Student: How does a binder grip a surface where exposed leucine, proline and aromatic rings lie among charges of both signs? That is the problem posed by this PadR-like family transcriptional regulator from Actinomycetes.

The target sequence is: MTTPPRLTKATLAVIDVLTAANEADPMWGLRICEEADLGPGTVYPILERLAEIGWLTSYWEAEQPSGRPRRRYYQLTGAGRMEAAAAKAARESRRRRWRPRGTAAPGFEAP

The starting nanobody is: EVQLVESGGGVVQPGGSLRLSCVASRITVSLYIMAWYRQTPGNQRDWLATIDYDGRLWYADSVKGRFTVSRDNAKNTVYLQMNSLRPEDTALYYCRDLEYRYWGQGTLVTVSS

Predicted complex (target, then binder):
């Protein structure tokens, strides 16, 4: 039995960073921390959970002749991109319920 | 096999200090993102501090100003200096590599009269 993912502000910030990534400029853990303005204590558990539910995958940087460490790159899966977009849209719809011409709030629809 | 071995735990009075060490084998700590965690019985491991390969530091709010992470590349060792210790700091302390996710075996810190 799976638990529905809970998209906290921190999780959405991480997803936004990963969504904006491109193939020429991939994301690694510490860069995600910088871009999302979140510490590693928040980001790394999020990355682990997103991988567990299949929204995220990772791969190691190809061996480099430089003196710097190899990076673990993270990317959203196809499922992750679709599910995250749907979750963002649902959250945004709830935030717009105050508009009379927009989407009705749940309390307005359940008289 | 990568091994992370913590040491330096013990019994200390409130307000006291301890320095924990994490000695690594088969990885070079200056090339990895090293972190300290702690765990009390029945609870998840809590992140405390991180040092990256550029020497940049992060701390959990609960330990900022009291704990300092550092490393000695010549000894392949990461340290956690713990000052102004409190009874609630009593826990099993672990070091970890965040990218490969190796864990040490832990070292016990007890803060009590």
């Amino acid at each position: 039995m799976t638990t529905p993912p809970r998209l906290t502000k921190a999780t959405l910030a991480v997803i936004d960073v990963l969504t904006a990534a491109n193939e020429a400029d991939p994301m690694w853990g510490l860069r995600i921390c910088e871009e999302a303005d979140l510490g590693p204590g928040t980001v790394y558990p999020i990355l682990e959970r997103l991988a567990e539910i299949g929204w995220l995958t990772s791969y190691w940087e190809a061996e480099q002749p430089s003196g710097r460490p190899r990076r673990r790159y993270y990317q959203l899966t196809g499922a992750g991109r679709m599910e995250a977009a749907a979750a963002k849209a649902a959250r945004e719809s709830r935030r717009r319920r105050w508009r009379p011409r927009g989407t009705a709030a749940p309390g307005f629809e359940a008289p | 096999e990568v091994q992370l071995v913590e040491s330096g735990g013990g019994v200390v009075q409130p307000g006291g200090s301890l320095r924990l060490s994490c000695v690594a084998s088969r990885i070079t700590v200056s090339l990895y993102i090293m972190a300290w965690y702690r765990q009390t019985p029945g609870n998840q491991r809590d992140w405390l501090a991180t040092i990256d390969y550029d020497g940049r530091l992060w701390y959990a709010d609960s330990v900022k100003g009291r704990f300092t992470v550092s490393r000695d590349n010549a000894k392949n060792t990461v340290y956690l200096q713990m000052n102004s210790l409190r009874p609630e700091d009593t826990a099993l302390y672990y070091c970890r590599d965040l990218e490969y996710r190796y864990w040490g075996q832990g070292t016990l810190v007890t803060v009590s009269s």

Tutor: It has to cover the greasy patches while accommodating their polar neighbours. All structures and binding outcomes here are computed, not measured. Numbering runs sequentially along each chain rather than by an antibody scheme, and mutations are always in the binder.

Student: Is Leu98Val/Glu99Gln, in CDR3, an upgrade?

Tutor: No, a large predicted downgrade. In the parent sequence, Leu98 rests on target Tyr44, while Glu99 hydrogen-bonds to target Tyr44 and Tyr74. The mutant has no reliable placement. Shortening the leucine or neutralising the acid could be responsible.

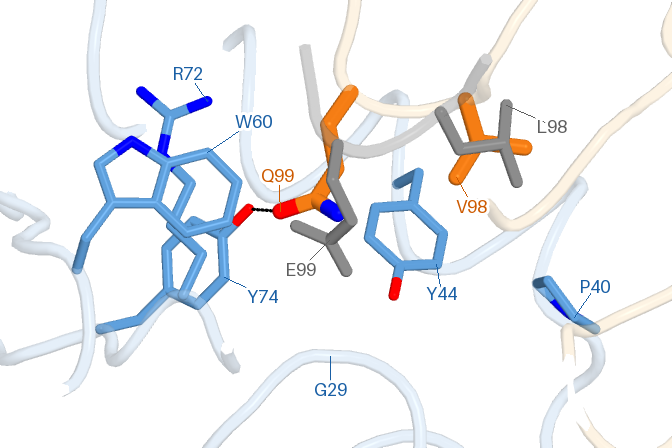
Leu98Val/Glu99Gln near target Tyr44, Trp60 and Tyr74, with old side chains gray, new ones orange and target residues blue. In every panel, a dashed line is a polar contact in that particular model; the text counts only contacts that most of the models share.

Student: After Trp58Phe, in CDR2, how well is the nanobody expected to bind?

Tutor: Probably less well than before. Trp58 covers target Leu30 and Pro40, and with phenylalanine no convincing complex emerges. The smaller ring may cover too little of that nonpolar patch.

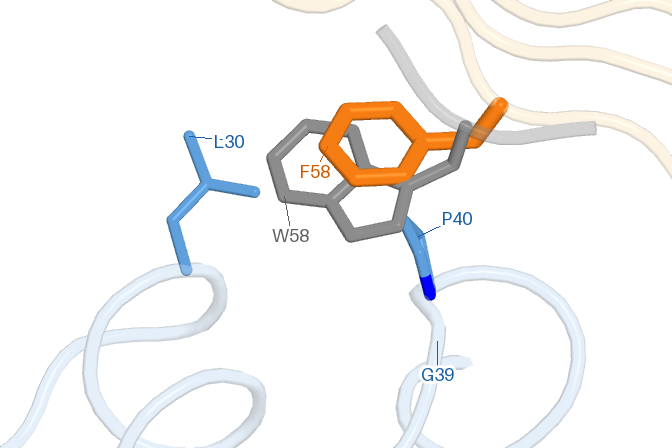
Trp58Phe beside target Leu30 and Pro40.

Student: Does Leu98Met/Glu99Asp sacrifice predicted binding strength?

Tutor: No, predicted strength improves, and this becomes the parent sequence. Met98 still touches target Tyr44. The shorter Asp99 loses both tyrosine hydrogen bonds, but keeps a backbone hydrogen bond with target Arg72 and now packs against it. Binder Tyr100 gains a hydrogen bond to the backbone of target Arg70. The loop may sit better, though neither mutation can take sole credit.

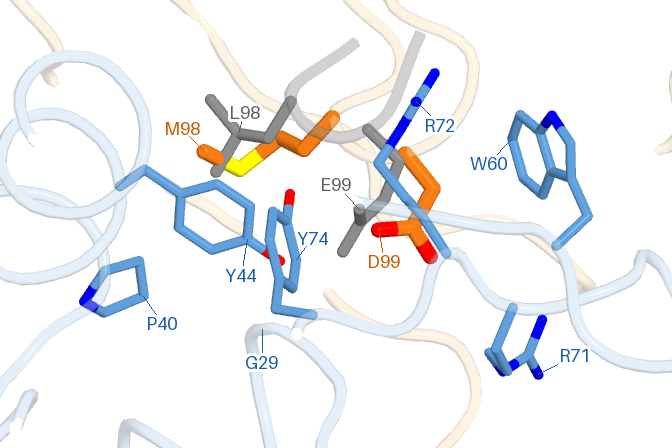
Leu98Met/Glu99Asp among target Tyr44, Arg72 and Tyr74.

Student: Is Val29Ile/Arg56Asn a step up?

Tutor: No, a predicted step down. Position 29 in CDR1 makes no lasting contact either way. Arg56 in CDR2 forms a salt bridge with target Glu34, which the short, neutral asparagine loses. That is the likelier cause.

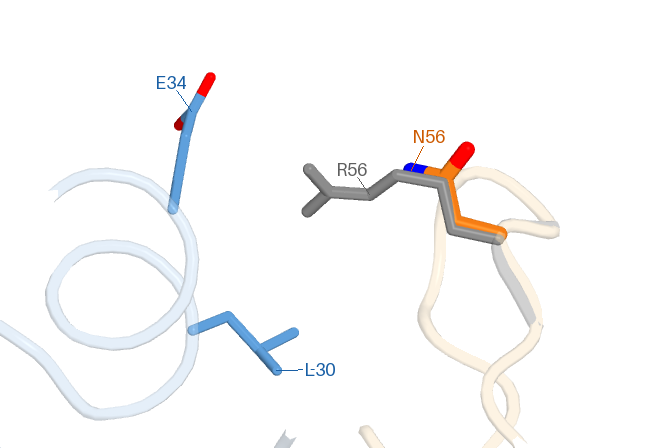
Arg56Asn near target Leu30 and Glu34.

Student: How does modelled binding fare after Leu31Tyr/Trp58Ser?

Tutor: Probably far worse than before. Leu31 in CDR1 lies against target Pro69, and Trp58 against target Leu30 and Pro40, but the mutant finds no dependable position. Small, polar serine plausibly leaves the patch bare, although the bulkier tyrosine may contribute.

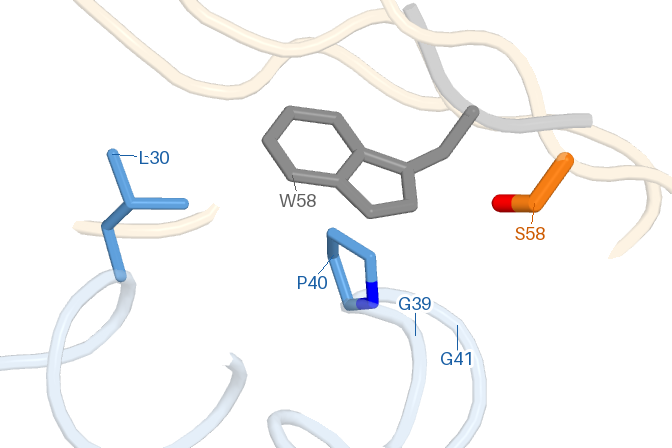
Trp58Ser beside target Leu30, Pro40 and Gly41.

Student: Does Tyr32Arg, in CDR1, cost any predicted strength?

Tutor: No, computed strength rises, and the mutation is carried forward. Tyr32 touches target Pro69, whereas Arg32 has no steady partner, so the benefit may be indirect. Binder Asp99 gains a hydrogen bond to target Tyr44, and binder Tyr53 shifts from target Arg71 to Pro69, although Tyr100 loses its bond to target Arg70.

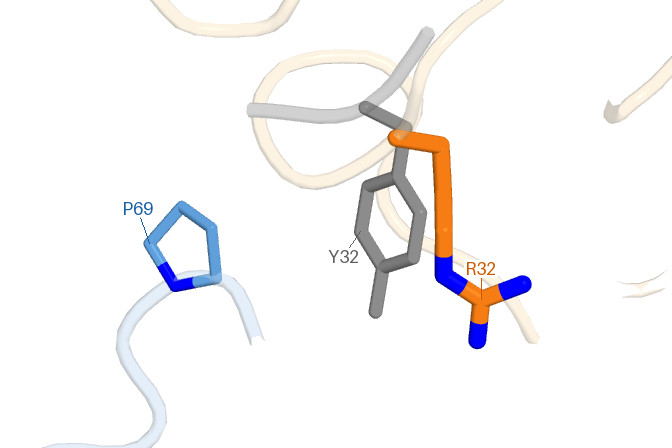
Tyr32Arg beside target Pro69.

Student: Is the reversion Met98Leu an upgrade?

Tutor: No, more of a sidegrade in the predictions, so Met98 stays. Both side chains lean on target Tyr44, whose ring seems content with either hydrophobic partner.

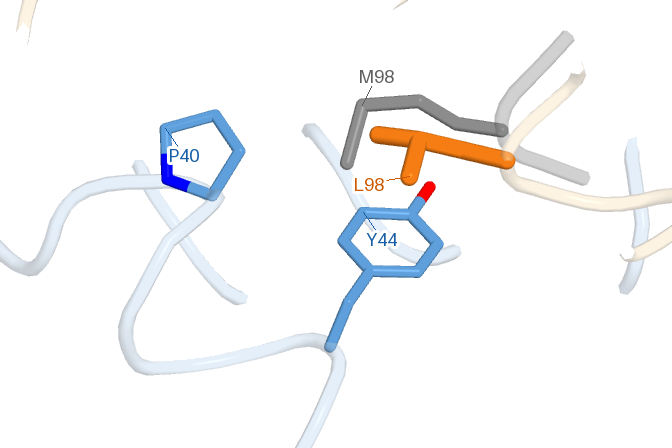
Met98Leu near target Pro40 and Tyr44.

Student: After Trp58Met/Asp99Gly, what binding is expected?

Tutor: Probably much weaker binding, with no trustworthy pose. This round removes both the ring covering target Leu30 and Pro40 and the carboxylate bonded to target Tyr44. Glycine may also loosen CDR3.

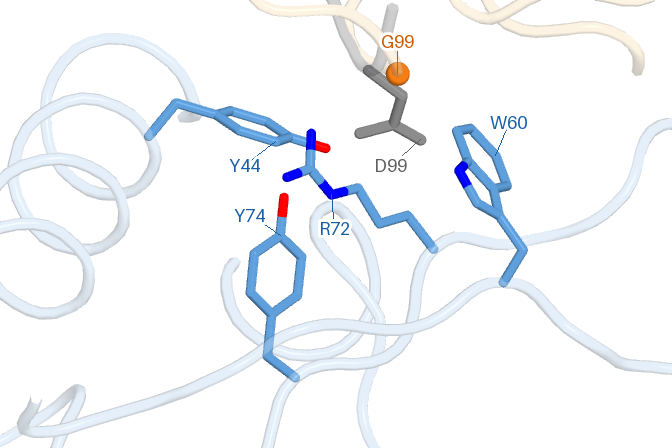
Asp99Gly among target Tyr44, Trp60 and Arg72.

Student: Does Tyr53Ser/Arg56Tyr, in CDR2, sacrifice modelled strength?

Tutor: Yes, a great deal of modelled strength is sacrificed. Tyr53 normally meets target Pro69, and Arg56 pairs with target Glu34. The mutant cannot be placed reliably, perhaps because serine lacks the ring and tyrosine lacks the charge.

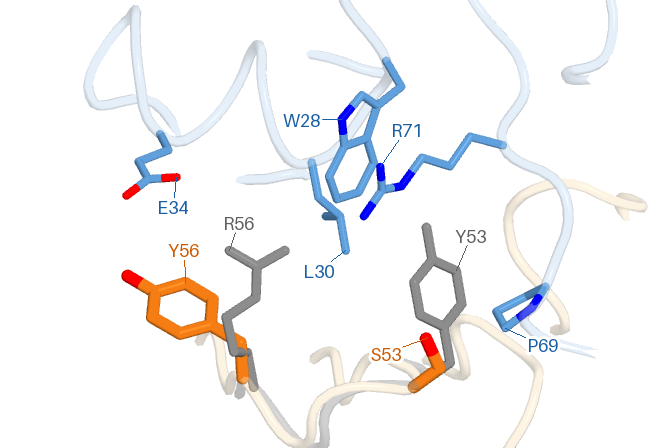
Tyr53Ser/Arg56Tyr near target Leu30, Glu34 and Pro69.

Student: Would Trp58His/Arg101Asp be an upgrade?

Tutor: No, a steep predicted downgrade. In the parent sequence, Arg101 of CDR3 sits near target Arg72, so an acid might seem a way to relieve repulsion. But histidine also offers target Leu30 and Pro40 a smaller, more polar ring. With no credible complex, the effects cannot be separated.

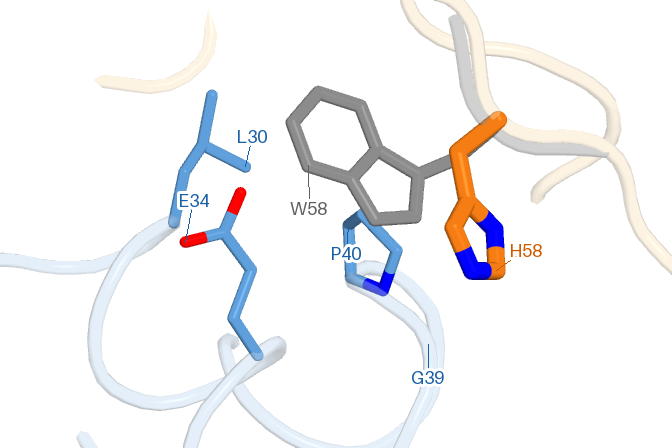
Trp58His, laid onto the parent sequence's pose, near target Leu30 and Pro40.

Student: With Ile33Asp/Asp52Ser, how well is it predicted to bind?

Tutor: Probably less well. Ile33 in CDR1 and Asp52 in CDR2 both press on target Leu30. Asp33 keeps that contact and adds a salt bridge to target Arg71, but Ser52 only grazes the leucine, and binder Asp99 loses its bond to target Tyr44. The new bridge may not repay those losses and the cost of a charge against a greasy side chain.

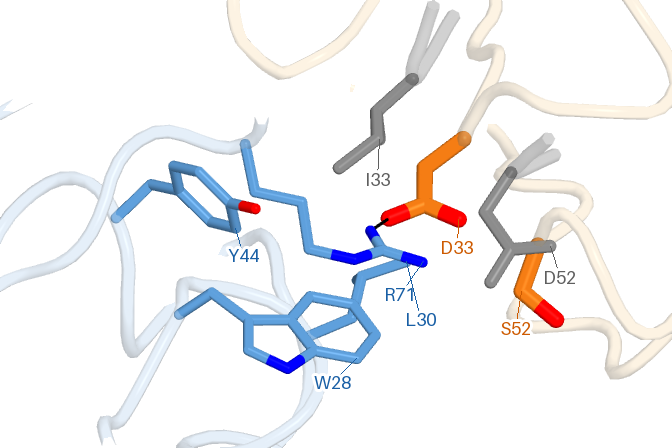
Ile33Asp/Asp52Ser near target Leu30, Tyr44 and Arg71.

Student: Does Asp52Gly/Asp99Gly give up predicted strength?

Tutor: Yes, predicted strength falls sharply, and the binding position becomes uncertain. The glycines strip away one side chain touching target Leu30 and another bonded to target Tyr44, and may make both loops floppier.

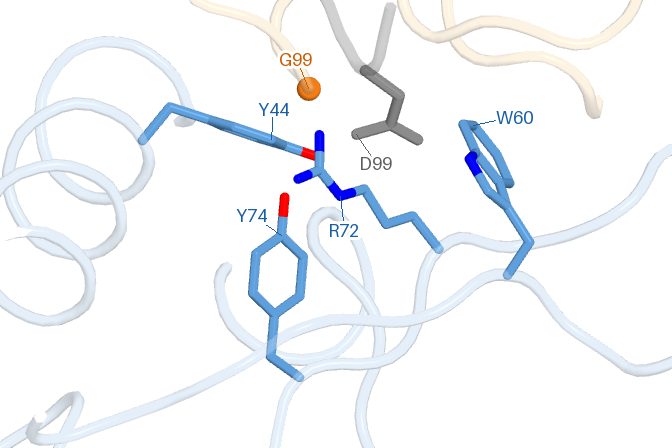
Asp99Gly near target Tyr44, Arg72 and Tyr74.

Student: Is Asp99Ile alone an upgrade?

Tutor: No, a major predicted downgrade, without a settled pose. Asp99 nestles against target Trp60 and Arg72 while hydrogen-bonding to Tyr44. Branched, nonpolar isoleucine cannot make that side-chain bond, which suggests that this spot needs polar chemistry as well as packing.

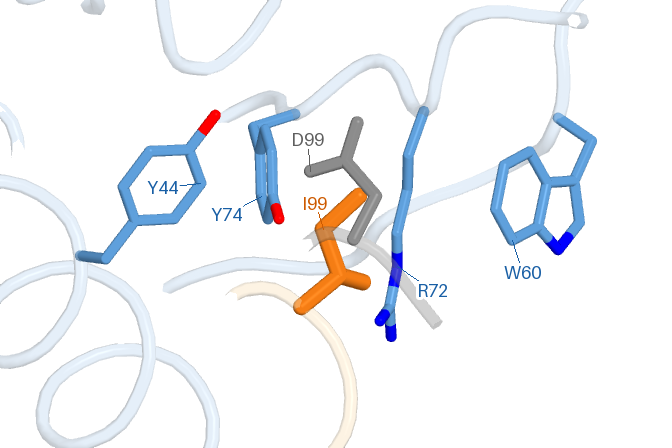
Asp99Ile among target Tyr44, Trp60 and Arg72.

Student: After Trp58Phe/Arg101Glu, how good is the computed binding?

Tutor: Probably far poorer than before, with no clear placement. Phenylalanine is already unfavourable by itself over target Leu30 and Pro40, and reversing the charge near target Arg72 fails to rescue it. The new acid might be repelled by target Glu48.

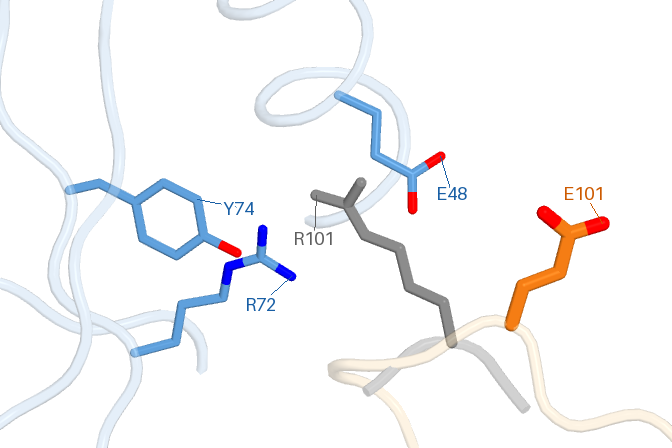
Arg101Glu, laid onto the parent sequence's pose, near target Glu48 and Arg72.

Student: Does Arg101Tyr sacrifice expected strength?

Tutor: No, expected strength is preserved, and the parent sequence stays unchanged. Tyrosine removes the like-charge pairing with target Arg72 and rests on target Glu48. Binder Asp99 gains a hydrogen bond to target Tyr74 but loses touch with Trp60. These changes apparently balance.

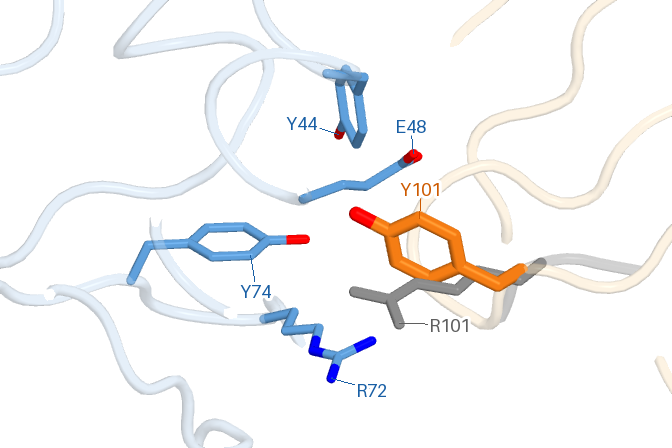
Arg101Tyr near target Glu48, Arg72 and Tyr74.

Student: Is Trp58Met/Arg96His an improvement?

Tutor: No, a large predicted setback. Met58 reaches target Pro40 but not Leu30, and His96 in CDR3 loses the salt bridge that arginine makes with target Glu48. Either loss could matter.

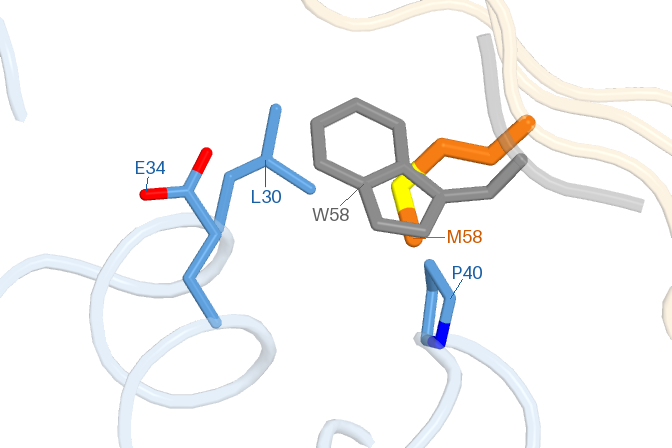
Trp58Met beside target Leu30 and Pro40.

Student: After Asp99Glu/Tyr100Ile, how well is the nanobody predicted to bind?

Tutor: Probably better than before, and both mutations are kept. The longer Glu99 retains the hydrogen bond to target Tyr44 and the backbone bond with Arg72, and adds packing on that tyrosine. Ile100 only brushes target Trp60, where Tyr100 packed, but binder Arg32 now lies against that ring. Binder Tyr53 gains contact with target Leu30 as Trp58 loses it, Thr50 meets target Pro40, and Arg101 no longer crowds target Arg72. The gain may come from this broader resettling, and cannot be assigned to one mutation.

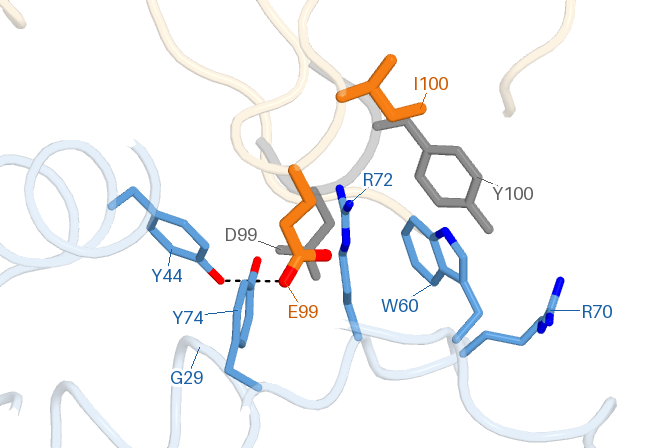
Asp99Glu/Tyr100Ile among target Tyr44, Trp60 and Arg72.

Student: Which design is best overall?

Tutor: The one carrying Tyr32Arg/Leu98Met/Tyr100Ile, with position 99 back at its original glutamate. It is predicted to be far better than the start, and its interface is modelled with confidence.

Its sequence is: EVQLVESGGGVVQPGGSLRLSCVASRITVSLRIMAWYRQTPGNQRDWLATIDYDGRLWYADSVKGRFTVSRDNAKNTVYLQMNSLRPEDTALYYCRDMEIRYWGQGTLVTVSS

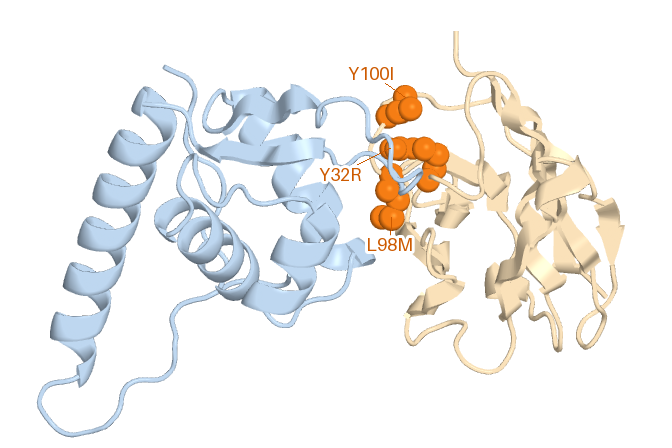
The final complex, with the target pale blue, the binder pale orange and the side chains of Tyr32Arg/Leu98Met/Tyr100Ile as orange spheres.

Student: So what does this target want from a binder?

Tutor: The predictions favor covering its nonpolar patches: binder Trp58 on target Pro40, Ile33 and Tyr53 on target Leu30, Leu31 and Tyr53 on target Pro69, and methionine or leucine at 98 on target Tyr44. They also favor an acid at 99 that can hydrogen-bond to that tyrosine, with the better length apparently depending on its neighbours. Binder Arg56, Arg96 and Arg101 pair with target Glu34, Glu48 and Glu52 respectively, although tyrosine is tolerated at 101 in an earlier parent sequence.

The clearest things to avoid are shrinking Trp58 and replacing the acid at 99, since each loses even as a single mutation. Removing Arg56 or Arg96, trimming Asp52 or Tyr53, and putting an acid at 33 or 101 also look unfavourable, but that evidence comes only from paired mutations.